# Side-chain replacements in a minibinder against ThiS

The target was the sulfur carrier protein ThiS from Actinomycetota.

Target sequence: MTTCTVNGRDHELERGETVARLLERLGLTGRYALVERNGEPVQRASYPEVELERGDTLIVARPVAGG

Starting binder sequence: GIYPIVDEDTGEVEEVEVDALRDYPDAVLTARVDSKGIVRASLRLRGRSASVVATGKTAAARKQHVRDFAEIAVEMLLQ

The predicted pose of the binder on its target:
């Protein structure tokens, strides 16, 4: 089983799953998400191209708007 | 434009170029970082605001988070 963590929680990875697909599957819209993979920011334009690997650690931040 | 990321403990400043705001001179962006590397940023634009909390272990990561946040915030606040 291939897993990664997202904000400290384990998730199974689909074969060839990209950052964009994982965010969509988890209900975290990729357009308004800032992703750090293994301590390094992921460029937003590359979310559809970056494939996740076993043991990757993701921290996802989502801006909020008020007013 | 050039914006400061202010260290909450020391007052020291990291400067970041934020291209997303070049067409919005009325925007007010603030960013600060604590001793744990947690970045808190806010954008005020045309009576609305957006904010984010992100982690940045390196200066490069903190700057990138602020740049990305500004892009997202402009999109969110101009909807």
């Amino acid at each position: 089983m291939t897993t990664c963590t997202v904000n400290g929680r384990d998730h199974e990875l689909e074969r060839g799953e990209t950052v964009a697909r994982l965010l969509e599957r988890l209900g975290l819209t990729g357009r308004y998400a800032l992703v750090e993979r293994n301590g390094e920011p992921v460029q937003r334009a590359s979310y559809p191209e970056v494939e996740l690997e076993r043991g990757d650690t993701l921290i996802v931040a989502r801006p909020v708007a008020g007013g | 434009g050039i914006y400061p990321i202010v260290d909450e403990d020391t007052g020291e400043v990291e400067e970041v170029e934020v291209d997303a705001l070049r067409d919005y001179p009325d925007a007010v962006l603030t960013a600060r970082v604590d001793s744990k590397g947690i970045v808190r940023a806010s954008l005020r634009l045309r009576g609305r605001s957006a904010s984010v909390v992100a982690t940045g272990k390196t200066a490069a990561a903190r700057k990138q988070h602020v740049r990305d946040f500004a892009e997202i915030a402009v999109e969110m606040l101009l909807q």

All structures and binding changes described here were computed predictions, not measurements.

## 1. S49M/F69L

Given S49M/F69L, the candidate was expected to bind less well than the parent sequence, here the starting binder. Binder S49 had made a backbone hydrogen bond with target G66, and binder F69 had rested against target P63. The candidate could not be placed reliably, so its contacts offered no explanation.

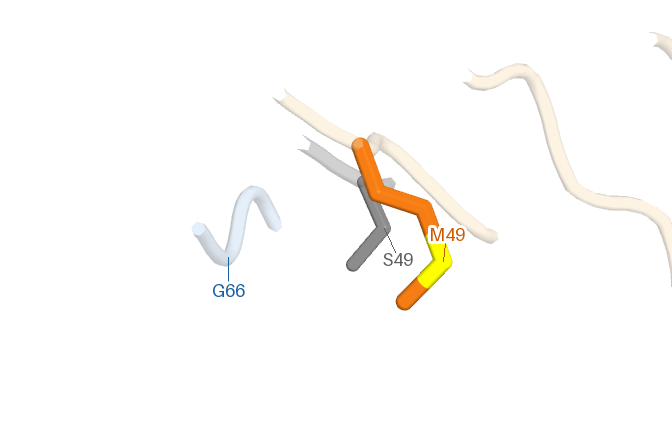
S49M near target G66, with the old side chain in gray, the new one in orange and the target in blue. In every panel, a dashed line is a polar contact in that particular model; the text follows the consensus of the predictions, so the two can differ.

## 2. D68E/I72P

When D68E/I72P was modeled, the complex was destabilized. In the binder's helix, D68 had touched target L34 and R44, while I72 had touched those residues plus target Y32 and P63. No dependable binding geometry emerged. Proline may have disrupted the helix, although its effect was not isolated.

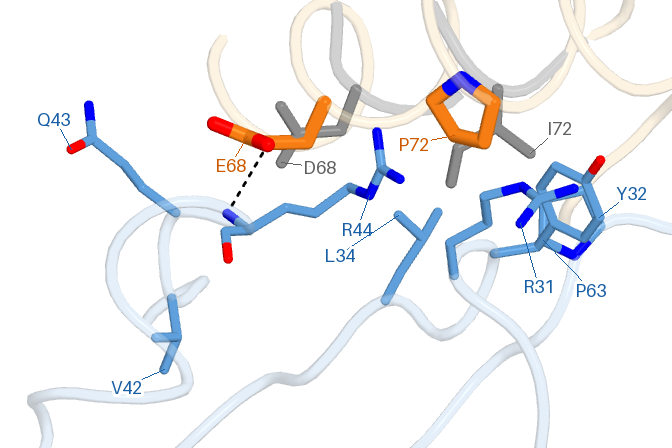
I72P and D68E beside target Y32, L34, R44 and P63.

## 3. A61S/I72V

With A61S/I72V, the candidate likely ranked below the parent sequence as a binder. Binder position 61 traded contact with target P41 for a hydrogen bond to target E36. Binder V72 kept target Y32 but lost L34, R44 and P63, suggesting that valine was too short to fill this site.

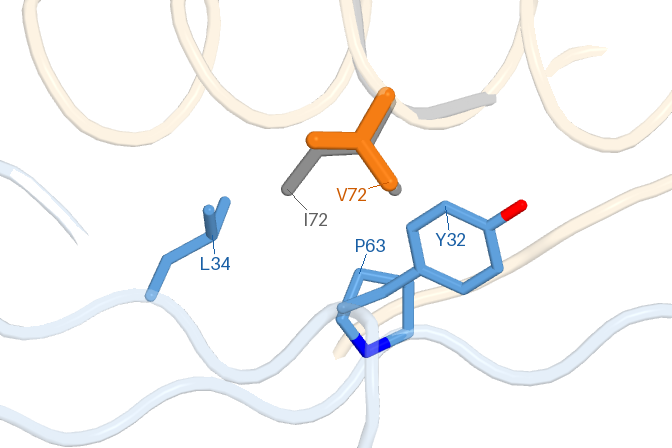
I72V near target Y32, L34 and P63, with the old binder overlaid on the new pose.

## 4. A54D/E71R

The modeled complex suggested that A54D/E71R greatly loosened binding relative to the parent sequence. Binder A54 had grazed target A61, and binder E71 had formed a salt bridge with target R44. The new arrangement was uncertain, but a charge beside a nonpolar surface and repulsion between arginines were both plausible costs.

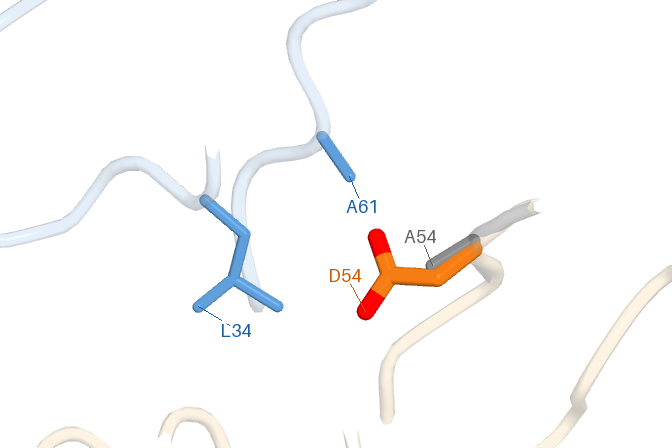
A54D near target L34 and A61, with the candidate overlaid on the earlier pose.

## 5. S49E/I72M

Given S49E/I72M, the candidate was expected to surpass the parent sequence in binding. Binder E49 kept the backbone hydrogen bond to target G66. Binder M72 retained target Y32, L34 and R44 and exchanged P63 for A33, while binder E75 gained contact with target Y32. Flexible methionine may have fitted this surface better, though neither replacement was tested alone. Both were carried forward.

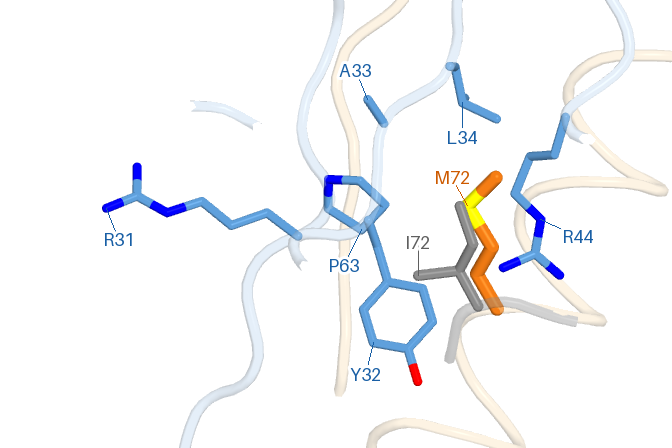
I72M among target Y32, A33, L34, R44 and P63.

## 6. V53A/A54I/Q64M/D68E

When V53A/A54I/Q64M/D68E was modeled, the complex was stabilized. Binder A54 had only skimmed target L34 and A61, whereas I54 settled against both and reached target I59. Binder M64 added target Q43 to its P41 contact, and binder E68 met target Q43 and hydrogen-bonded to the backbone of R44. Binder position 53 stayed marginal. Fuller nonpolar burial probably contributed, but the credit could not be divided. All four replacements were kept.

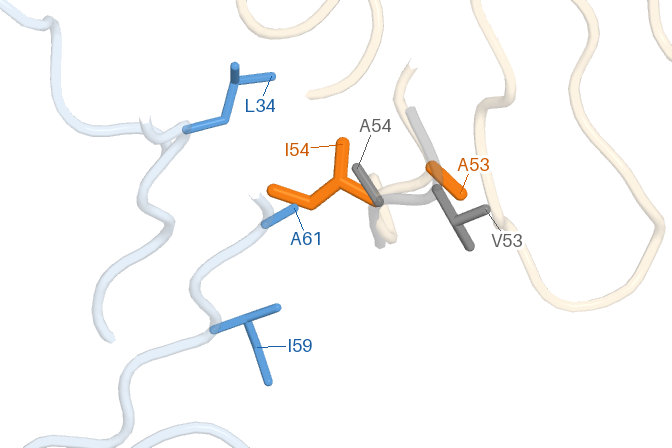
A54I and V53A beside target L34, I59 and A61.

## 7. H65L

With H65L, the candidate was predicted to outrank the parent sequence as a binder. Binder H65 had touched target L34, E36 and P41 and hydrogen-bonded to E36. Leucine kept only the packing against E36 and P41, while binder V52 gained target L34 and binder I54 gained target E36. A nonpolar fit here apparently outweighed the hydrogen bond. H65L entered the parent sequence.

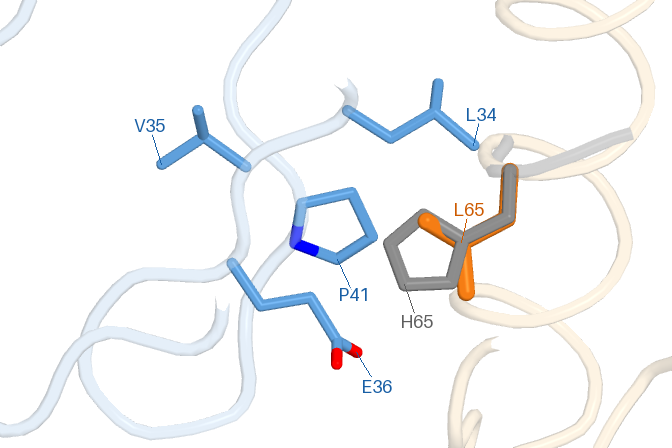
H65L beside target L34, E36 and P41.

## 8. V52Y/A61L/E68Q/F69N

Modeling suggested that V52Y/A61L/E68Q/F69N loosened binding severely. Binder V52 and F69 had both lain against target P63, binder A61 against target P41, and binder E68 against target Q43 and the R44 backbone. No trustworthy pose remained. Crowding at binder positions 52 and 61, or loss of the ring at 69, could have been responsible.

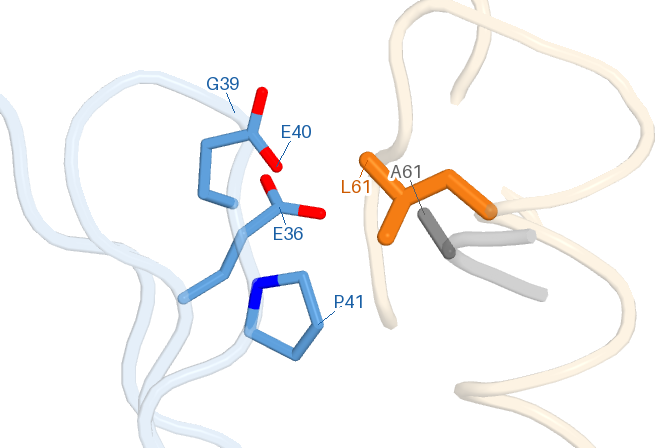
Binder A61L near target E36, G39, E40 and P41.

## 9. M64Q

Given M64Q, the candidate was expected to roughly equal the parent sequence in binding. The restored glutamine kept target P41 and lost Q43. That contact therefore seemed dispensable, and Q64M had probably added little to candidate 6. The parent sequence retained M64.

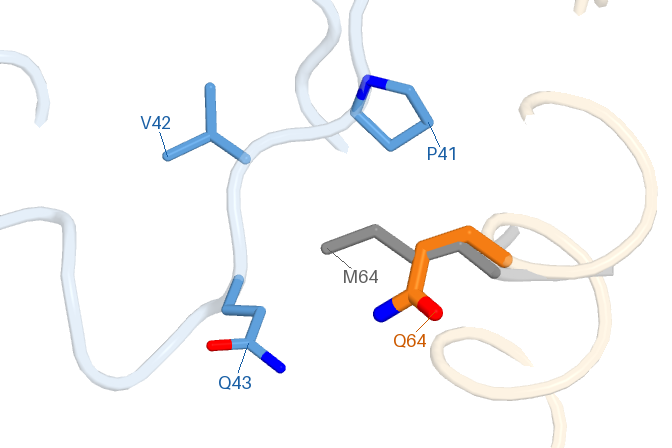
M64Q beside target P41, V42 and Q43.

## 10. E75K/Q79N

When E75K/Q79N was modeled, the complex was strongly destabilized. Binder E75 had made a salt bridge with target R44 and a hydrogen bond to target Y32. Lysine lost both and brought a positive charge close to that arginine. Shortening binder Q79 to asparagine removed its hydrogen bond to target Y32 as well. Repulsion and lost polar contacts probably acted together.

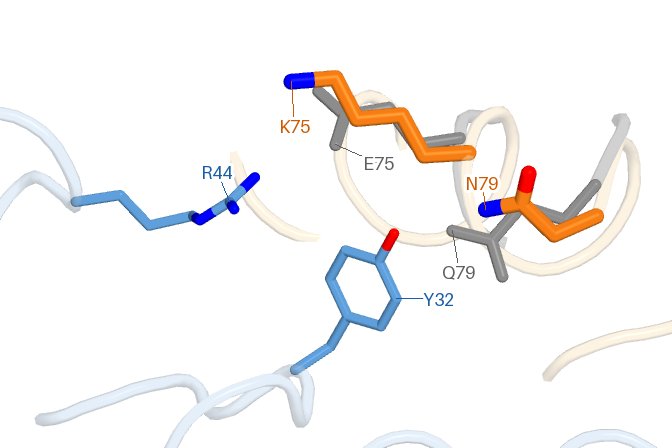
E75K and Q79N near target Y32 and R44.

## 11. T55E/E68Y

With T55E/E68Y, predicted binding ranked above that of the parent sequence. Binder position 55 stayed peripheral, near target E36 and I59. Binder position 68 gave up its hydrogen bond to the target R44 backbone, and the tyrosine lay along target P41, V42 and Q43. Binder L65 also gained target L34. The ring's broad contact was a plausible but unisolated cause. Both replacements were carried forward.

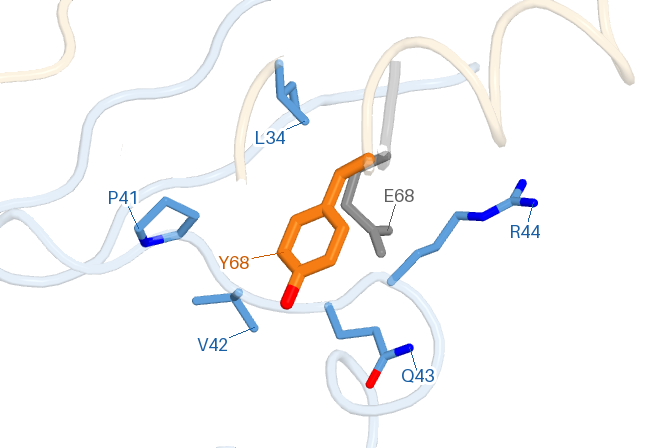
E68Y beside target P41, V42, Q43 and R44.

## 12. R48Y/V52M

The modeled complex suggested that R48Y/V52M weakened binding. Binder R48 had brushed target A65 and G66, and the tyrosine instead met target G67. Binder M52 kept target L34 but lost P63, and binder I54 lost target L34. The longer side chain at 52 may have disturbed the strand's fit.

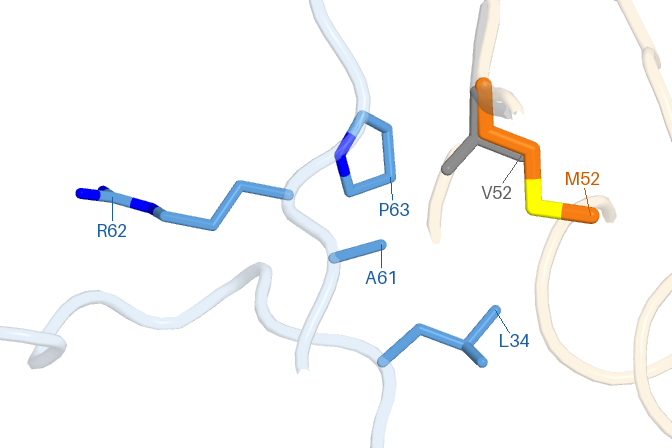
V52M near target L34, A61, R62 and P63.

## 13. S51E/V52T/E55S/E75D

Given S51E/V52T/E55S/E75D, the candidate was expected to fall far short of the parent sequence in binding. Binder E51 kept its backbone bond to target V64 and added packing there, binder S55 stayed peripheral, and binder D75 preserved the interactions with target Y32 and R44. Binder T52 lost target L34, perhaps because a hydroxyl suited that nonpolar site poorly. These modest changes did not explain so large a drop.

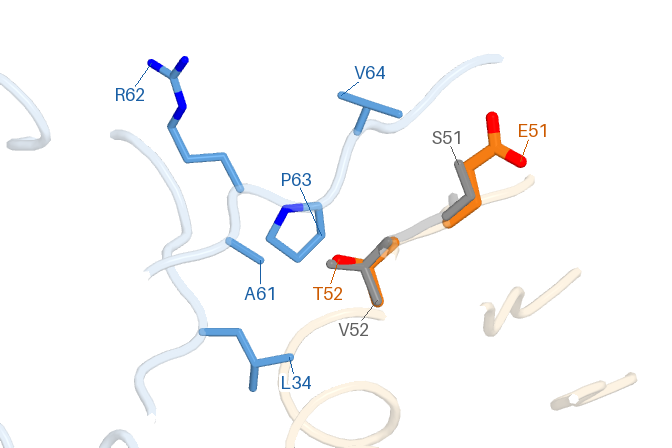
V52T and S51E beside target L34, P63 and V64.

## 14. E75W

When E75W was modeled, the complex became less stable. Tryptophan still touched and hydrogen-bonded to target Y32, but the salt bridge with target R44 disappeared, as did the bond from binder Q79 to target Y32. This single replacement suggested that negative charge was useful at binder position 75.

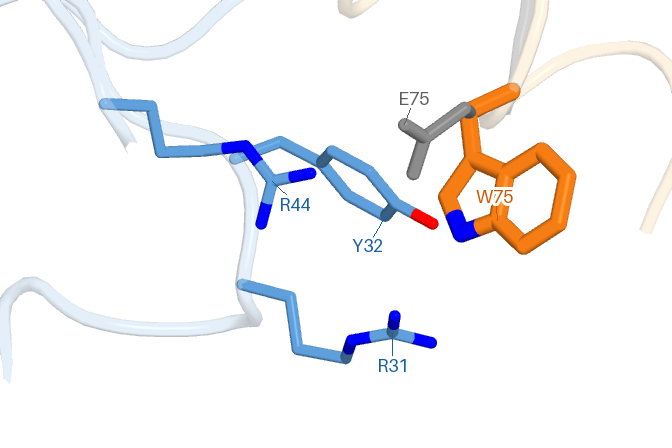
E75W near target R31, Y32 and R44.

## 15. Y68W

With Y68W, the candidate was predicted to rank below the parent sequence as a binder. Tryptophan covered target P41, V42 and Q43 as tyrosine had. However, binder L65 lost target L34, and binder Q79 lost its hydrogen bond to target Y32, so the larger ring may have shifted the helix.

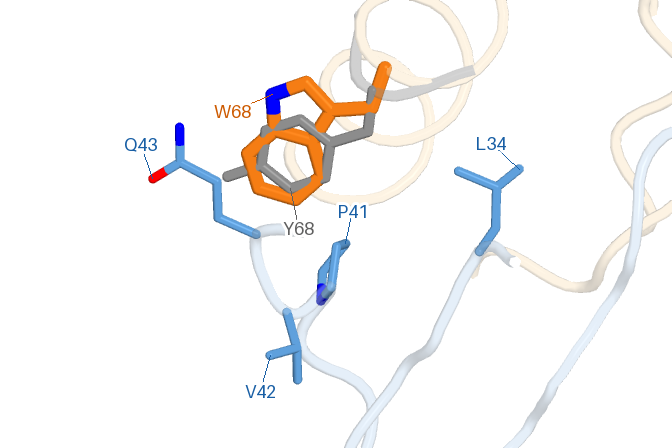
Y68W beside target L34, P41, V42 and Q43.

## 16. A61D/Y68R

The modeled complex indicated much looser binding with A61D/Y68R. Binder D61 still met target P41, placing a charge against a nonpolar ring. Binder R68 left target P41, touched Q43 and R44, and hydrogen-bonded to target Y47 and the V42 backbone. Binder I54 and L65 lost target I59 and L34, respectively. The new polar bonds apparently did not repay the disturbed packing.

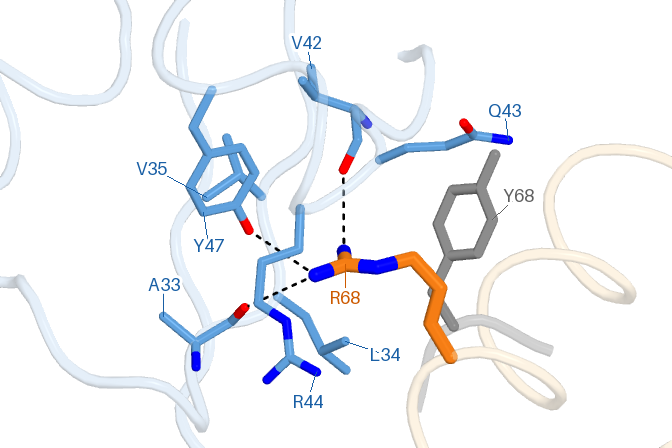
Y68R among target V42, Q43, R44 and Y47.

## 17. A53W/L65V/F69H/M72Q

Given A53W/L65V/F69H/M72Q, binding was expected to be far weaker than for the parent sequence. Binder A53 had been marginal, but binder L65, F69 and M72 had covered a surface including target Y32, L34, P41 and P63. The candidate's placement was unresolved. Making these side chains smaller or more polar may have eroded the nonpolar center of the interface.

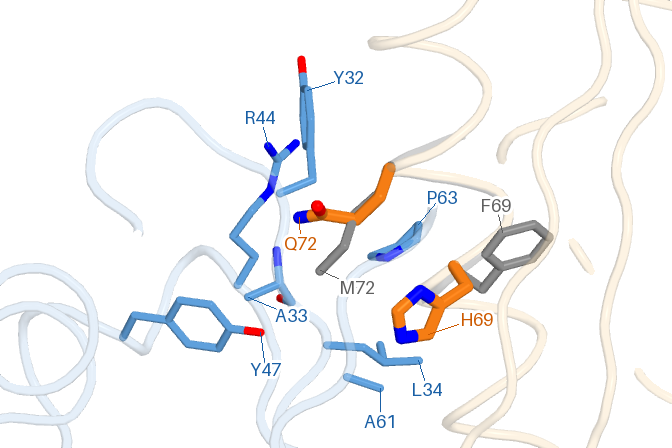
M72Q and F69H near target Y32, L34, R44 and P63, with the candidate overlaid on the earlier pose.

## 18. E55Y/L77F

When E55Y/L77F was modeled, the complex lost stability. Binder Y55 made firmer contact with target I59, but binder position 77 lost its faint touch on target A65. Neighboring binder M76 lost target V64 and A65, and binder L65 lost target L34, which together may have outweighed the gain.

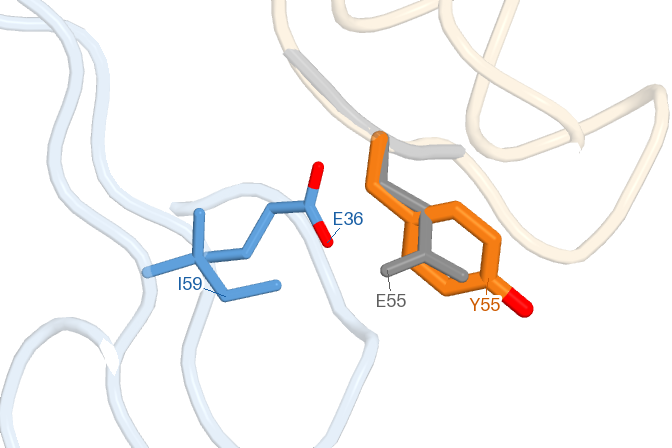
E55Y beside target E36 and I59.

## What the predictions favored

Candidate 11 was the best overall and was predicted to bind far better than the starting binder. It carried S49E/V53A/A54I/T55E/Q64M/H65L/D68Y/I72M.

Final binder sequence: GIYPIVDEDTGEVEEVEVDALRDYPDAVLTARVDSKGIVRASLRLRGREASVAIEGKTAAARKMLVRYFAEMAVEMLLQ

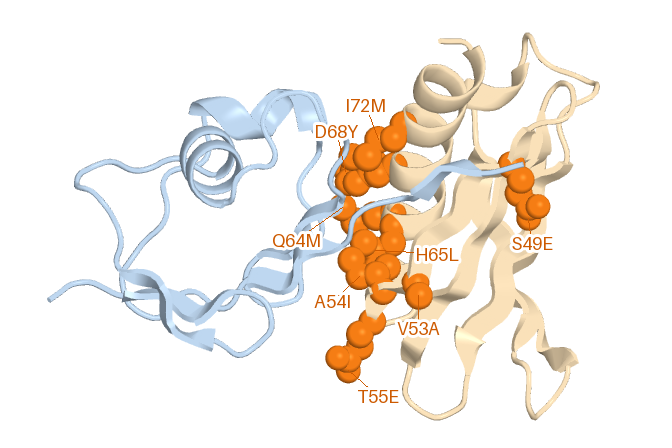
The final complex, with the target in pale blue, the binder in pale orange and side chains that differ from the start as orange spheres.

The predictions favored a binder that engaged ThiS with both a strand and a helix. On the strand, positions 49 and 51 paired with target G66 and V64 through backbone hydrogen bonds, which persisted with serine or glutamate. Branched nonpolar side chains, binder V52 and I54, covered target L34, I59, A61 and P63.

On the binder's helix, the favored set was a small alanine at 61, leucine at 65 and tyrosine at 68 around target P41, with phenylalanine at 69 and methionines at 72 and 76 over target Y32, L34 and P63. Binder position 64 accepted methionine or glutamine. Binder E75 supplied a negative charge for target R44 and joined binder Q79 in hydrogen-bonding to target Y32.

Single replacements argued against tryptophan at binder positions 68 and 75. Combined replacements argued, less specifically, against positive charge near target R44, proline in the helix, larger residues at binder position 52, and shorter or more polar residues in the nonpolar center. Overall, the predictions favored well-fitted nonpolar packing over additional hydrogen bonds.